# Nanobody design against a Lactococcus DUF5626 protein

The target is a DUF5626 family protein from Lactococcus.

Target sequence: MQQNPNLSAEFDLSKLPLNGETKSVTDSQGNVTYFKVEPGSNPMARISNGSHKVTAWDAAWHVSFYITTSGNKITSARDLNYTIVGAQVNSASLRVDNSKRASAHFSFTTPIWNVISWTGWVRATINSSNNLVVTRN

Starting nanobody, numbered sequentially along the chain: QVQLQESGGGLVQPGGSLRLSCAASGFTLSDYAMYWVRQAPEKGLEWVSTIWPDVGMIYYKDSVKGRFTVSRDNAKNTLYLQMNSLKPEDAAQYYCATNDASKGNKVYRGQGTQVTVSS

Here is the predicted structure of the unmutated complex.
Amino acid sequence: MQQNPNLSAEFDLSKLPLNGETKSVTDSQGNVTYFKVEPGSNPMARISNGSHKVTAWDAAWHVSFYITTSGNKITSARDLNYTIVGAQVNSASLRVDNSKRASAHFSFTTPIWNVISWTGWVRATINSSNNLVVTRN
Amino acid sequence: QVQLQESGGGLVQPGGSLRLSCAASGFTLSDYAMYWVRQAPEKGLEWVSTIWPDVGMIYYKDSVKGRFTVSRDNAKNTLYLQMNSLKPEDAAQYYCATNDASKGNKVYRGQGTQVTVSS
């Protein structure tokens, strides 16, 4: 079975509901990935100035972290939280890779079973339309 | 101390039903992802289902979907696996498990309970 390609969902933070927005993507094998973006500590913040919680998950894992933006740029990322079913996590990191991208990366011992098709990262990226794109590999 | 105790296994005929229980102590079960795995004598561990803390976030392996149902009783801190229409390929040692993210996502599971399906 071939590995699934990267999956993503795009969010317009200027139209984000107060309770956040959840989107799902179904791959060609029928597996569903969910993505959610919700306001952080100040729900009235504009996309250019604000904190948002980014969450991605499927049947085998759940990852969240916060980003802070200013001027359509990511300035910080914090509070990485995760569960990866059946895996021992060797390292977990959260970085602002550049002004447009923050990434969570994981190194883990292969899960006890073959249910996880995920190879260990979740990213939040501000695209050329100034929307937030959440991507998993 | 985190502890998980499975029970409810036994011998059934094909098409029969069993309900497995997983009693948890040392943590609040509803705050964590819980999952069922199984191991048949000639196979490795096989994932069966996951229930995430949020209601309605339950996932099943395709071959058990529609036949197995996960539930929990938060007052008893207990996870259940209702298994209907059992098939010989469902025979295995069944384990419930969780991960503790604060300790490198360490896996906790019980000693398991045996399900045997024979005509």

All structures and outcomes here are computed predictions, and none comes from an experiment.

## Aromatic side chains of CDR1 and CDR2

The first design combines Y35I and Y59S. In the parent sequence, Y35 lies against target V85 and G86 and hydrogen-bonds to the G86 backbone, while Y59 rests on target Y34, D58 and A59. The pair is predicted to weaken binding greatly, and no reliable pose emerges. Both replacements are smaller, so lost surface contact is a plausible cause.

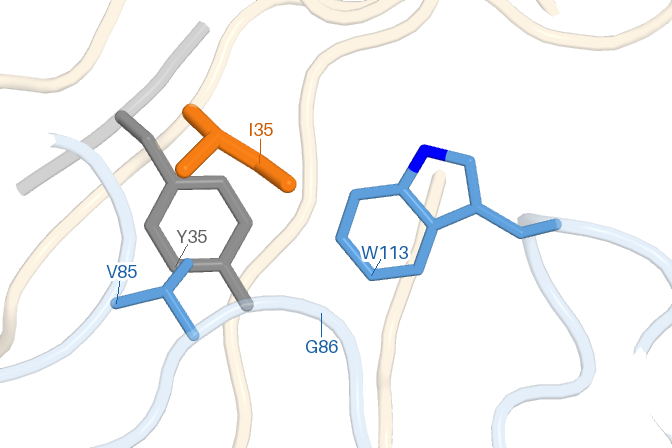
Y35I beside target V85, G86 and W113, with the old side chain gray, the new one orange and target residues blue. Here and below, any dashes link polar atoms that lie close in one sampled model; only those that persist from model to model count as bonds in the text.

Next come W52Y and Y59H. Binder W52 spreads across target A59 through H62, T83 and V85, sharing A59 with binder Y59. These changes are predicted to be very damaging. The binder has no clear placement, perhaps because smaller rings cannot cover the same patch.

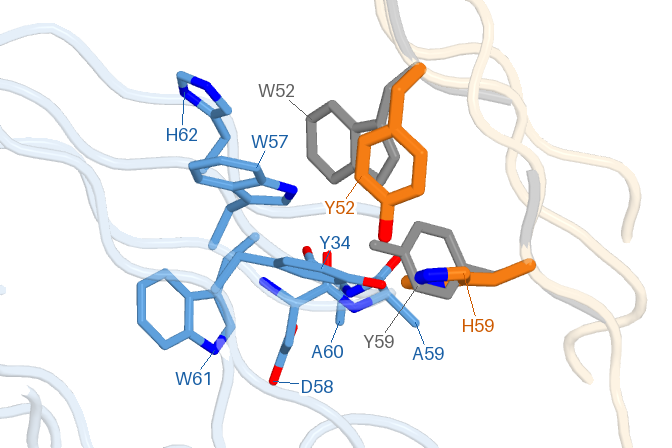
W52Y and Y59H overlaid on the parent pose, near target Y34 and W57 through H62.

## Contacts with the target's backbone and their surroundings

M57L alters a side chain touching target W57, and G104N replaces a glycine whose backbone hydrogen-bonds to target Q88 and V89. Together they are predicted to be tolerated without gain, so the parent sequence stays. L57 only grazes the tryptophan, but N104 still bonds to Q88 and the V89 backbone, which may explain the small difference.

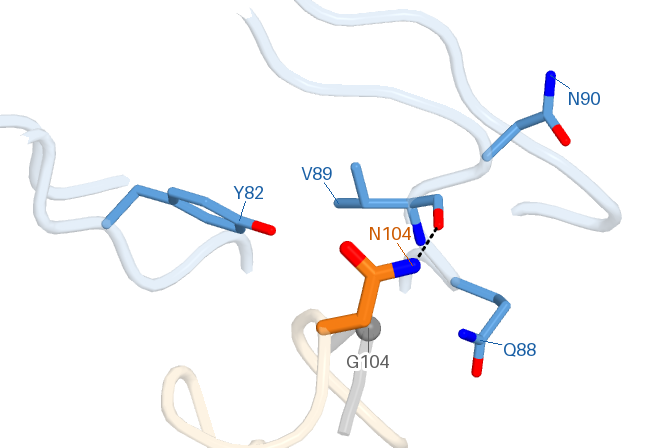
G104N with target Y82, Q88, V89 and N90.

Y35L and N99D change residues that both touch target V85 and bond to the G86 backbone; N99 also bonds to that of A87. This design is predicted to impair binding, and its pose is uncertain. Leucine has no hydroxyl and aspartate lacks the amide's donor group, so either could cost a backbone hydrogen bond.

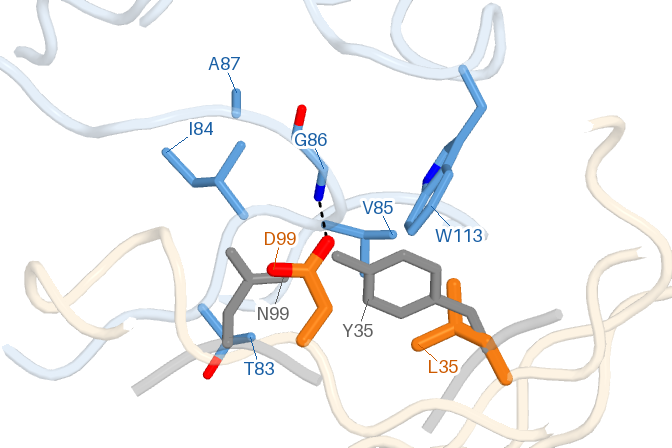
N99D and Y35L near target T83 through A87 and W113.

N99D appears again with N105S and V107Y. Binder N105 sits against target Y82, I84 and V89 and bonds to the I84 and A87 backbone, while V107 meets target G86. The combination is predicted to be very harmful, leaving no dependable pose. Serine may be too short to reach the backbone, though its effect cannot be separated from the others.

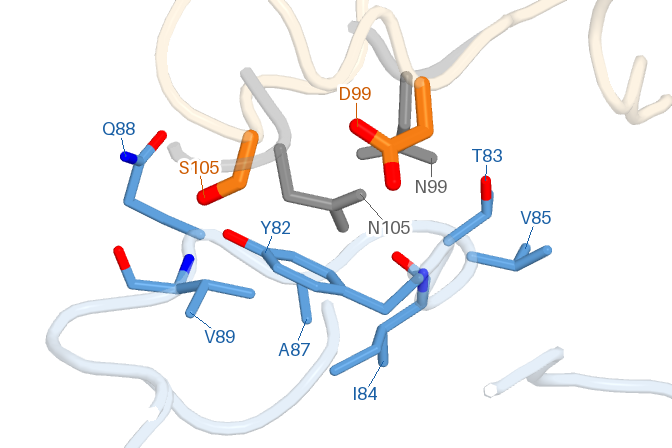
N105S and N99D overlaid on the parent pose, near target Y82, I84, A87 and V89.

## Around target H62, T83 and V85

Y35W enlarges the ring beside target G86, and W52N removes the ring spanning target A59 through H62. This is predicted to weaken binding sharply. With no trustworthy pose, one can only suspect crowding at binder position 35, lost coverage at 52, or both.

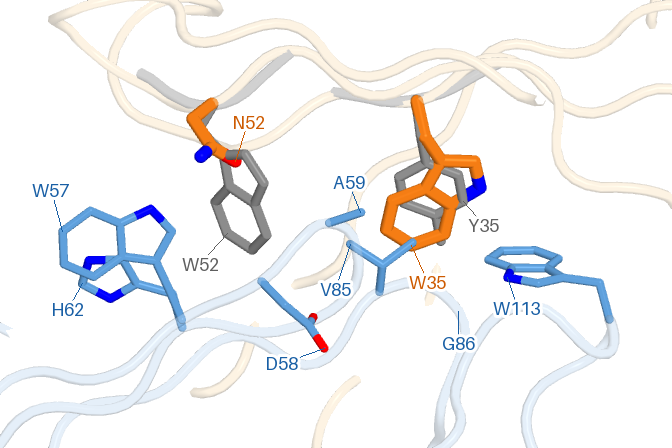
W52N and Y35W overlaid on the parent pose, near target A59, H62, V85 and G86.

A33Y replaces an alanine that just brushes target T83, while N99T removes the amide bonded to target G86 and A87. The pair is predicted to impair binding severely, and the binder's position is unresolved. Threonine may lack the reach of asparagine, and tyrosine may fit poorly.

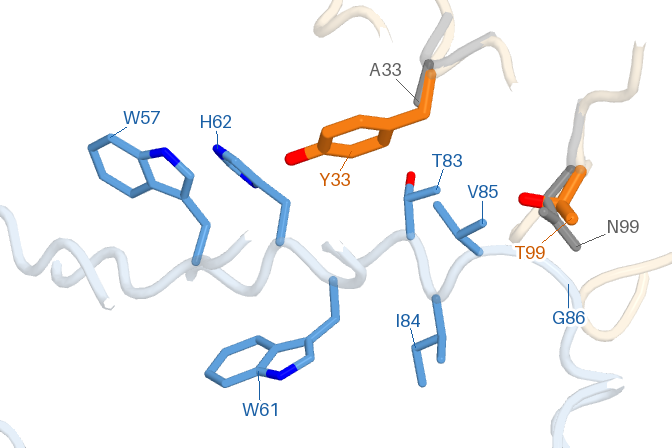
N99T and A33Y overlaid on the parent pose, near target H62 and T83 through G86.

Y35N, W52Y and K106N alter both aromatic residues touching target V85, plus a lysine that skims target Q88. The design is predicted to be highly damaging. No convincing complex forms, consistent with a need for the original rings, although neither is changed alone.

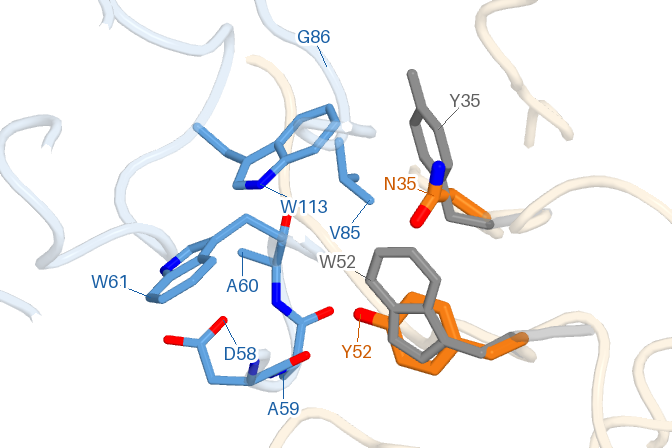
W52Y and Y35N overlaid on the parent pose, near target D58 through W61, V85 and G86.

A33H, at the light contact with target T83, is paired with G104N, beside target Q88 and V89. The pair is predicted to weaken binding greatly and gives no reliable pose. The earlier tolerance of G104N casts suspicion on histidine in this sequence context, but there are no contacts to explain the result.

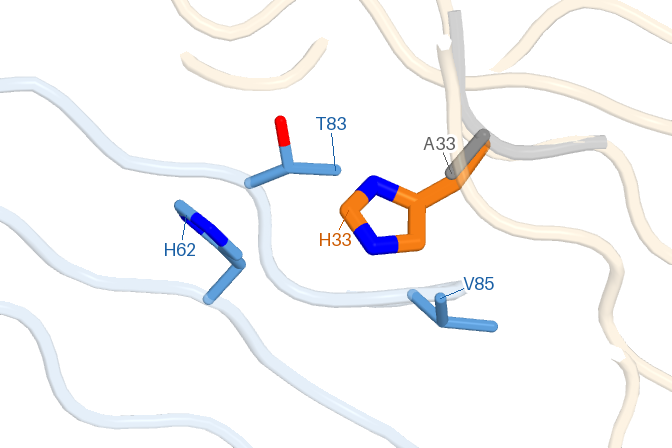
A33H overlaid on the parent pose, near target H62, T83 and V85.

## The CDR2 and CDR3 loops

P53F and S102Y change residues with no persistent target contact, and G104N again replaces the glycine bonded to target Q88 and V89. This design is predicted to improve binding, and all three changes enter the parent sequence.

Neither new ring settles on the target, N104 only brushes target Y82 and V89, and binder Y59 gains contact with target W57. The benefit may be indirect, through loop shape, and cannot be assigned to one change.

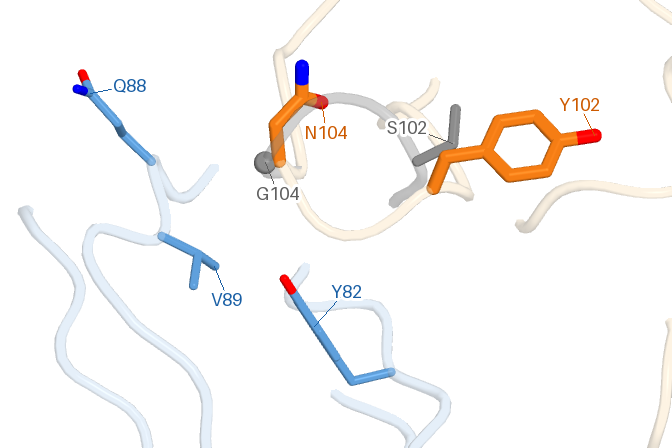
G104N and S102Y with target Y82, Q88 and V89.

Y35L, T50I and N99I follow. In the new parent sequence, Y35 and N99 bond to the target's G86 backbone and touch V85 and T83 respectively, while T50 bonds to the target's A59 backbone. The changes are predicted to be very harmful, with no well-defined pose. Aliphatic side chains cannot make these bonds and may leave polar backbone groups without partners.

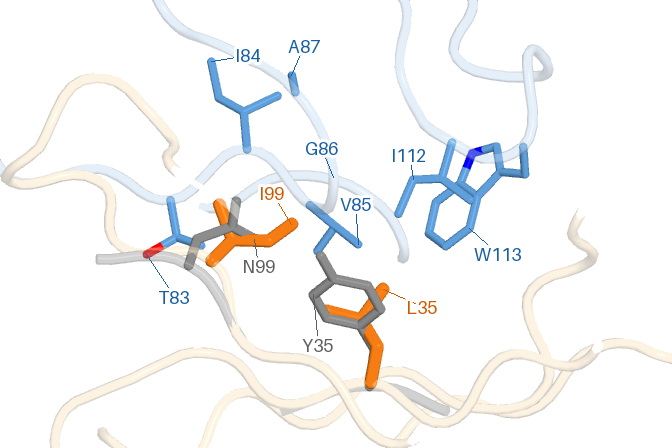
N99I and Y35L overlaid on the parent pose, near target T83 through A87, I112 and W113.

Another design carries V55I, M57R and N104I. Binder V55 and M57 lean on target W57, M57 also meets target Y34, and N104 lightly touches target Y82 and V89. The set is predicted to impair binding.

The nanobody now docks differently. The I55 backbone bonds to target N31, and I104 meets target G86, A87 and P111. R57 contacts target N4 and L7, bonds to the P5 and N137 backbone and forms a salt bridge with D27, but lies against the like-charged R136. These contacts apparently do not compensate for leaving the original pose.

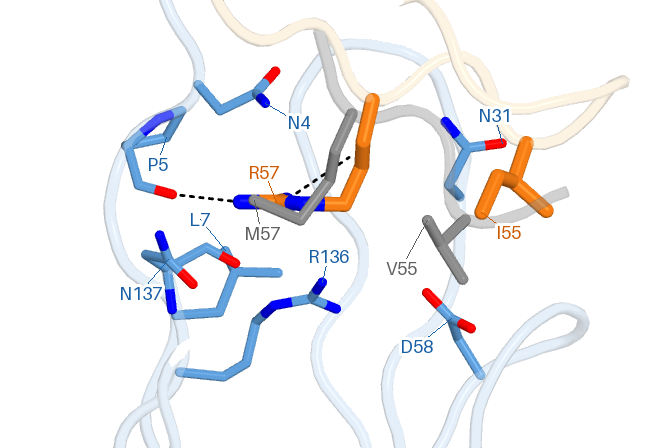
M57R and V55I, with the parent overlaid on the new pose, near target N4, P5, L7, N31, R136 and N137.

V55L and N104W enlarge the side chains at target W57 and at Y82 and V89, while K103L replaces a lysine with no lasting contact. The design is predicted to weaken binding markedly. It cannot be placed reliably; possibly tryptophan is too bulky here, or the added hydrophobic residues reshape CDR3.

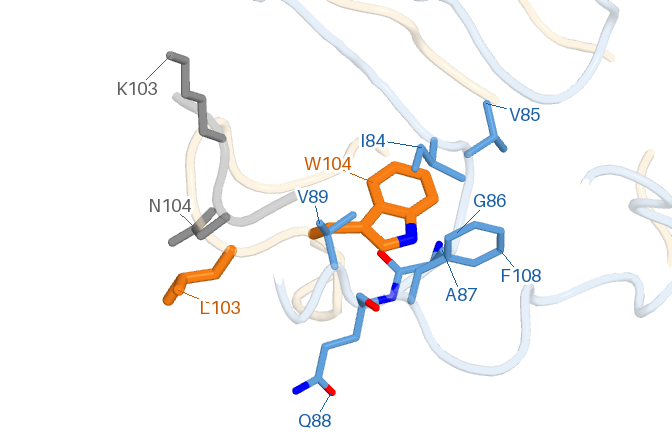
N104W and K103L overlaid on the parent pose, near target I84 through V89 and F108.

F53P restores the proline, alongside G56D and M57H. Of the old residues, only M57 holds a steady contact, with target Y34 and W57. This combination is predicted to be harmful.

None of the new residues stays on the target. Binder Y59 loses target W57, N99 loses target T83, and the bond to the target's I84 backbone passes from N105 to N99. Binder Y35 gains target I112 and N104 settles against target Y82, but lost cover around W57 may outweigh that.

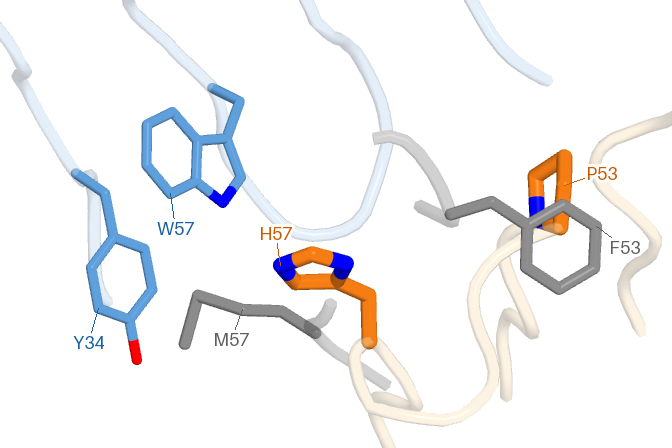
M57H and F53P with target Y34 and W57.

## CDR1 beside target T83

Y32H changes a residue with no stable contact, and A33H replaces the alanine grazing target T83. The pair is predicted to strengthen binding greatly, and both changes are kept.

H33 rests against target H62 and hydrogen-bonds to it, while H32 makes no steady contact. Binder L45 moves from target I112 to W113, W52 trades target V85 for W57, A101 reaches target Y82, and Y35 loses its bond to target G86. Histidine's flat, polar ring plausibly suits H62. Yet A33H with G104N is predicted to be very damaging in the starting sequence, so any benefit seems to depend on H32, F53 or Y102.

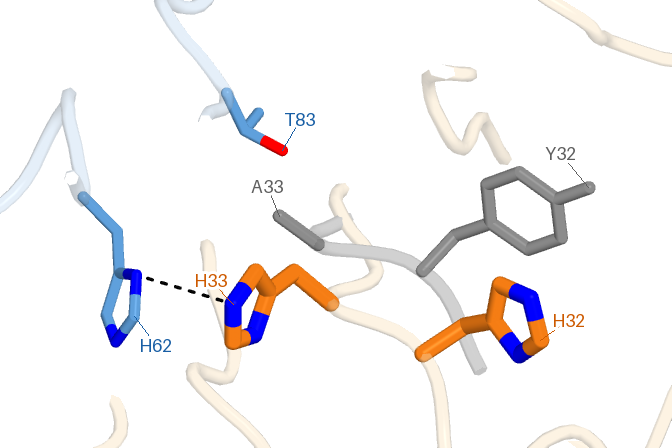
A33H and Y32H with target H62 and T83.

## The whole interface

This last design is the best overall. It carries Y32H, A33H, P53F, S102Y and G104N, has a confidently modelled interface, and is predicted to bind far better than the start.

Final sequence: QVQLQESGGGLVQPGGSLRLSCAASGFTLSDHHMYWVRQAPEKGLEWVSTIWFDVGMIYYKDSVKGRFTVSRDNAKNTLYLQMNSLKPEDAAQYYCATNDAYKNNKVYRGQGTQVTVSS

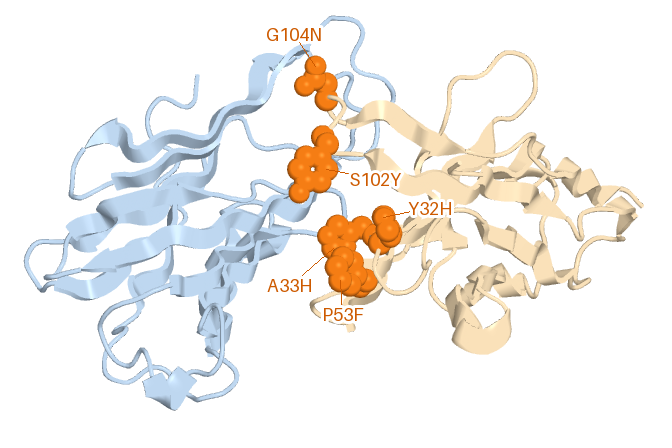
The final complex, with the target pale blue, the binder pale orange and side chains that differ from the start as orange spheres.

The predictions favor broad aromatic cover of target W57 through H62, supplied by binder W47, W52 and Y59, with hydrophobic V55 and M57 against target W57. Binder Y35 covers target V85, and L45 meets target W113.

They also favor well-placed polar groups. Binder H33 and D54 hydrogen-bond to target H62, and D54 forms a salt bridge with target K53. Binder T50 bonds to the target backbone at A59 and N105 at I84 and A87, while N99 rests on target T83.

They disfavor designs that shrink the binder's contacting rings, replace Y35, T50, N99 or N105, or put arginine or histidine at 57. Because every change comes with others, these preferences describe combinations, and H33 is best kept together with H32, F53 and Y102.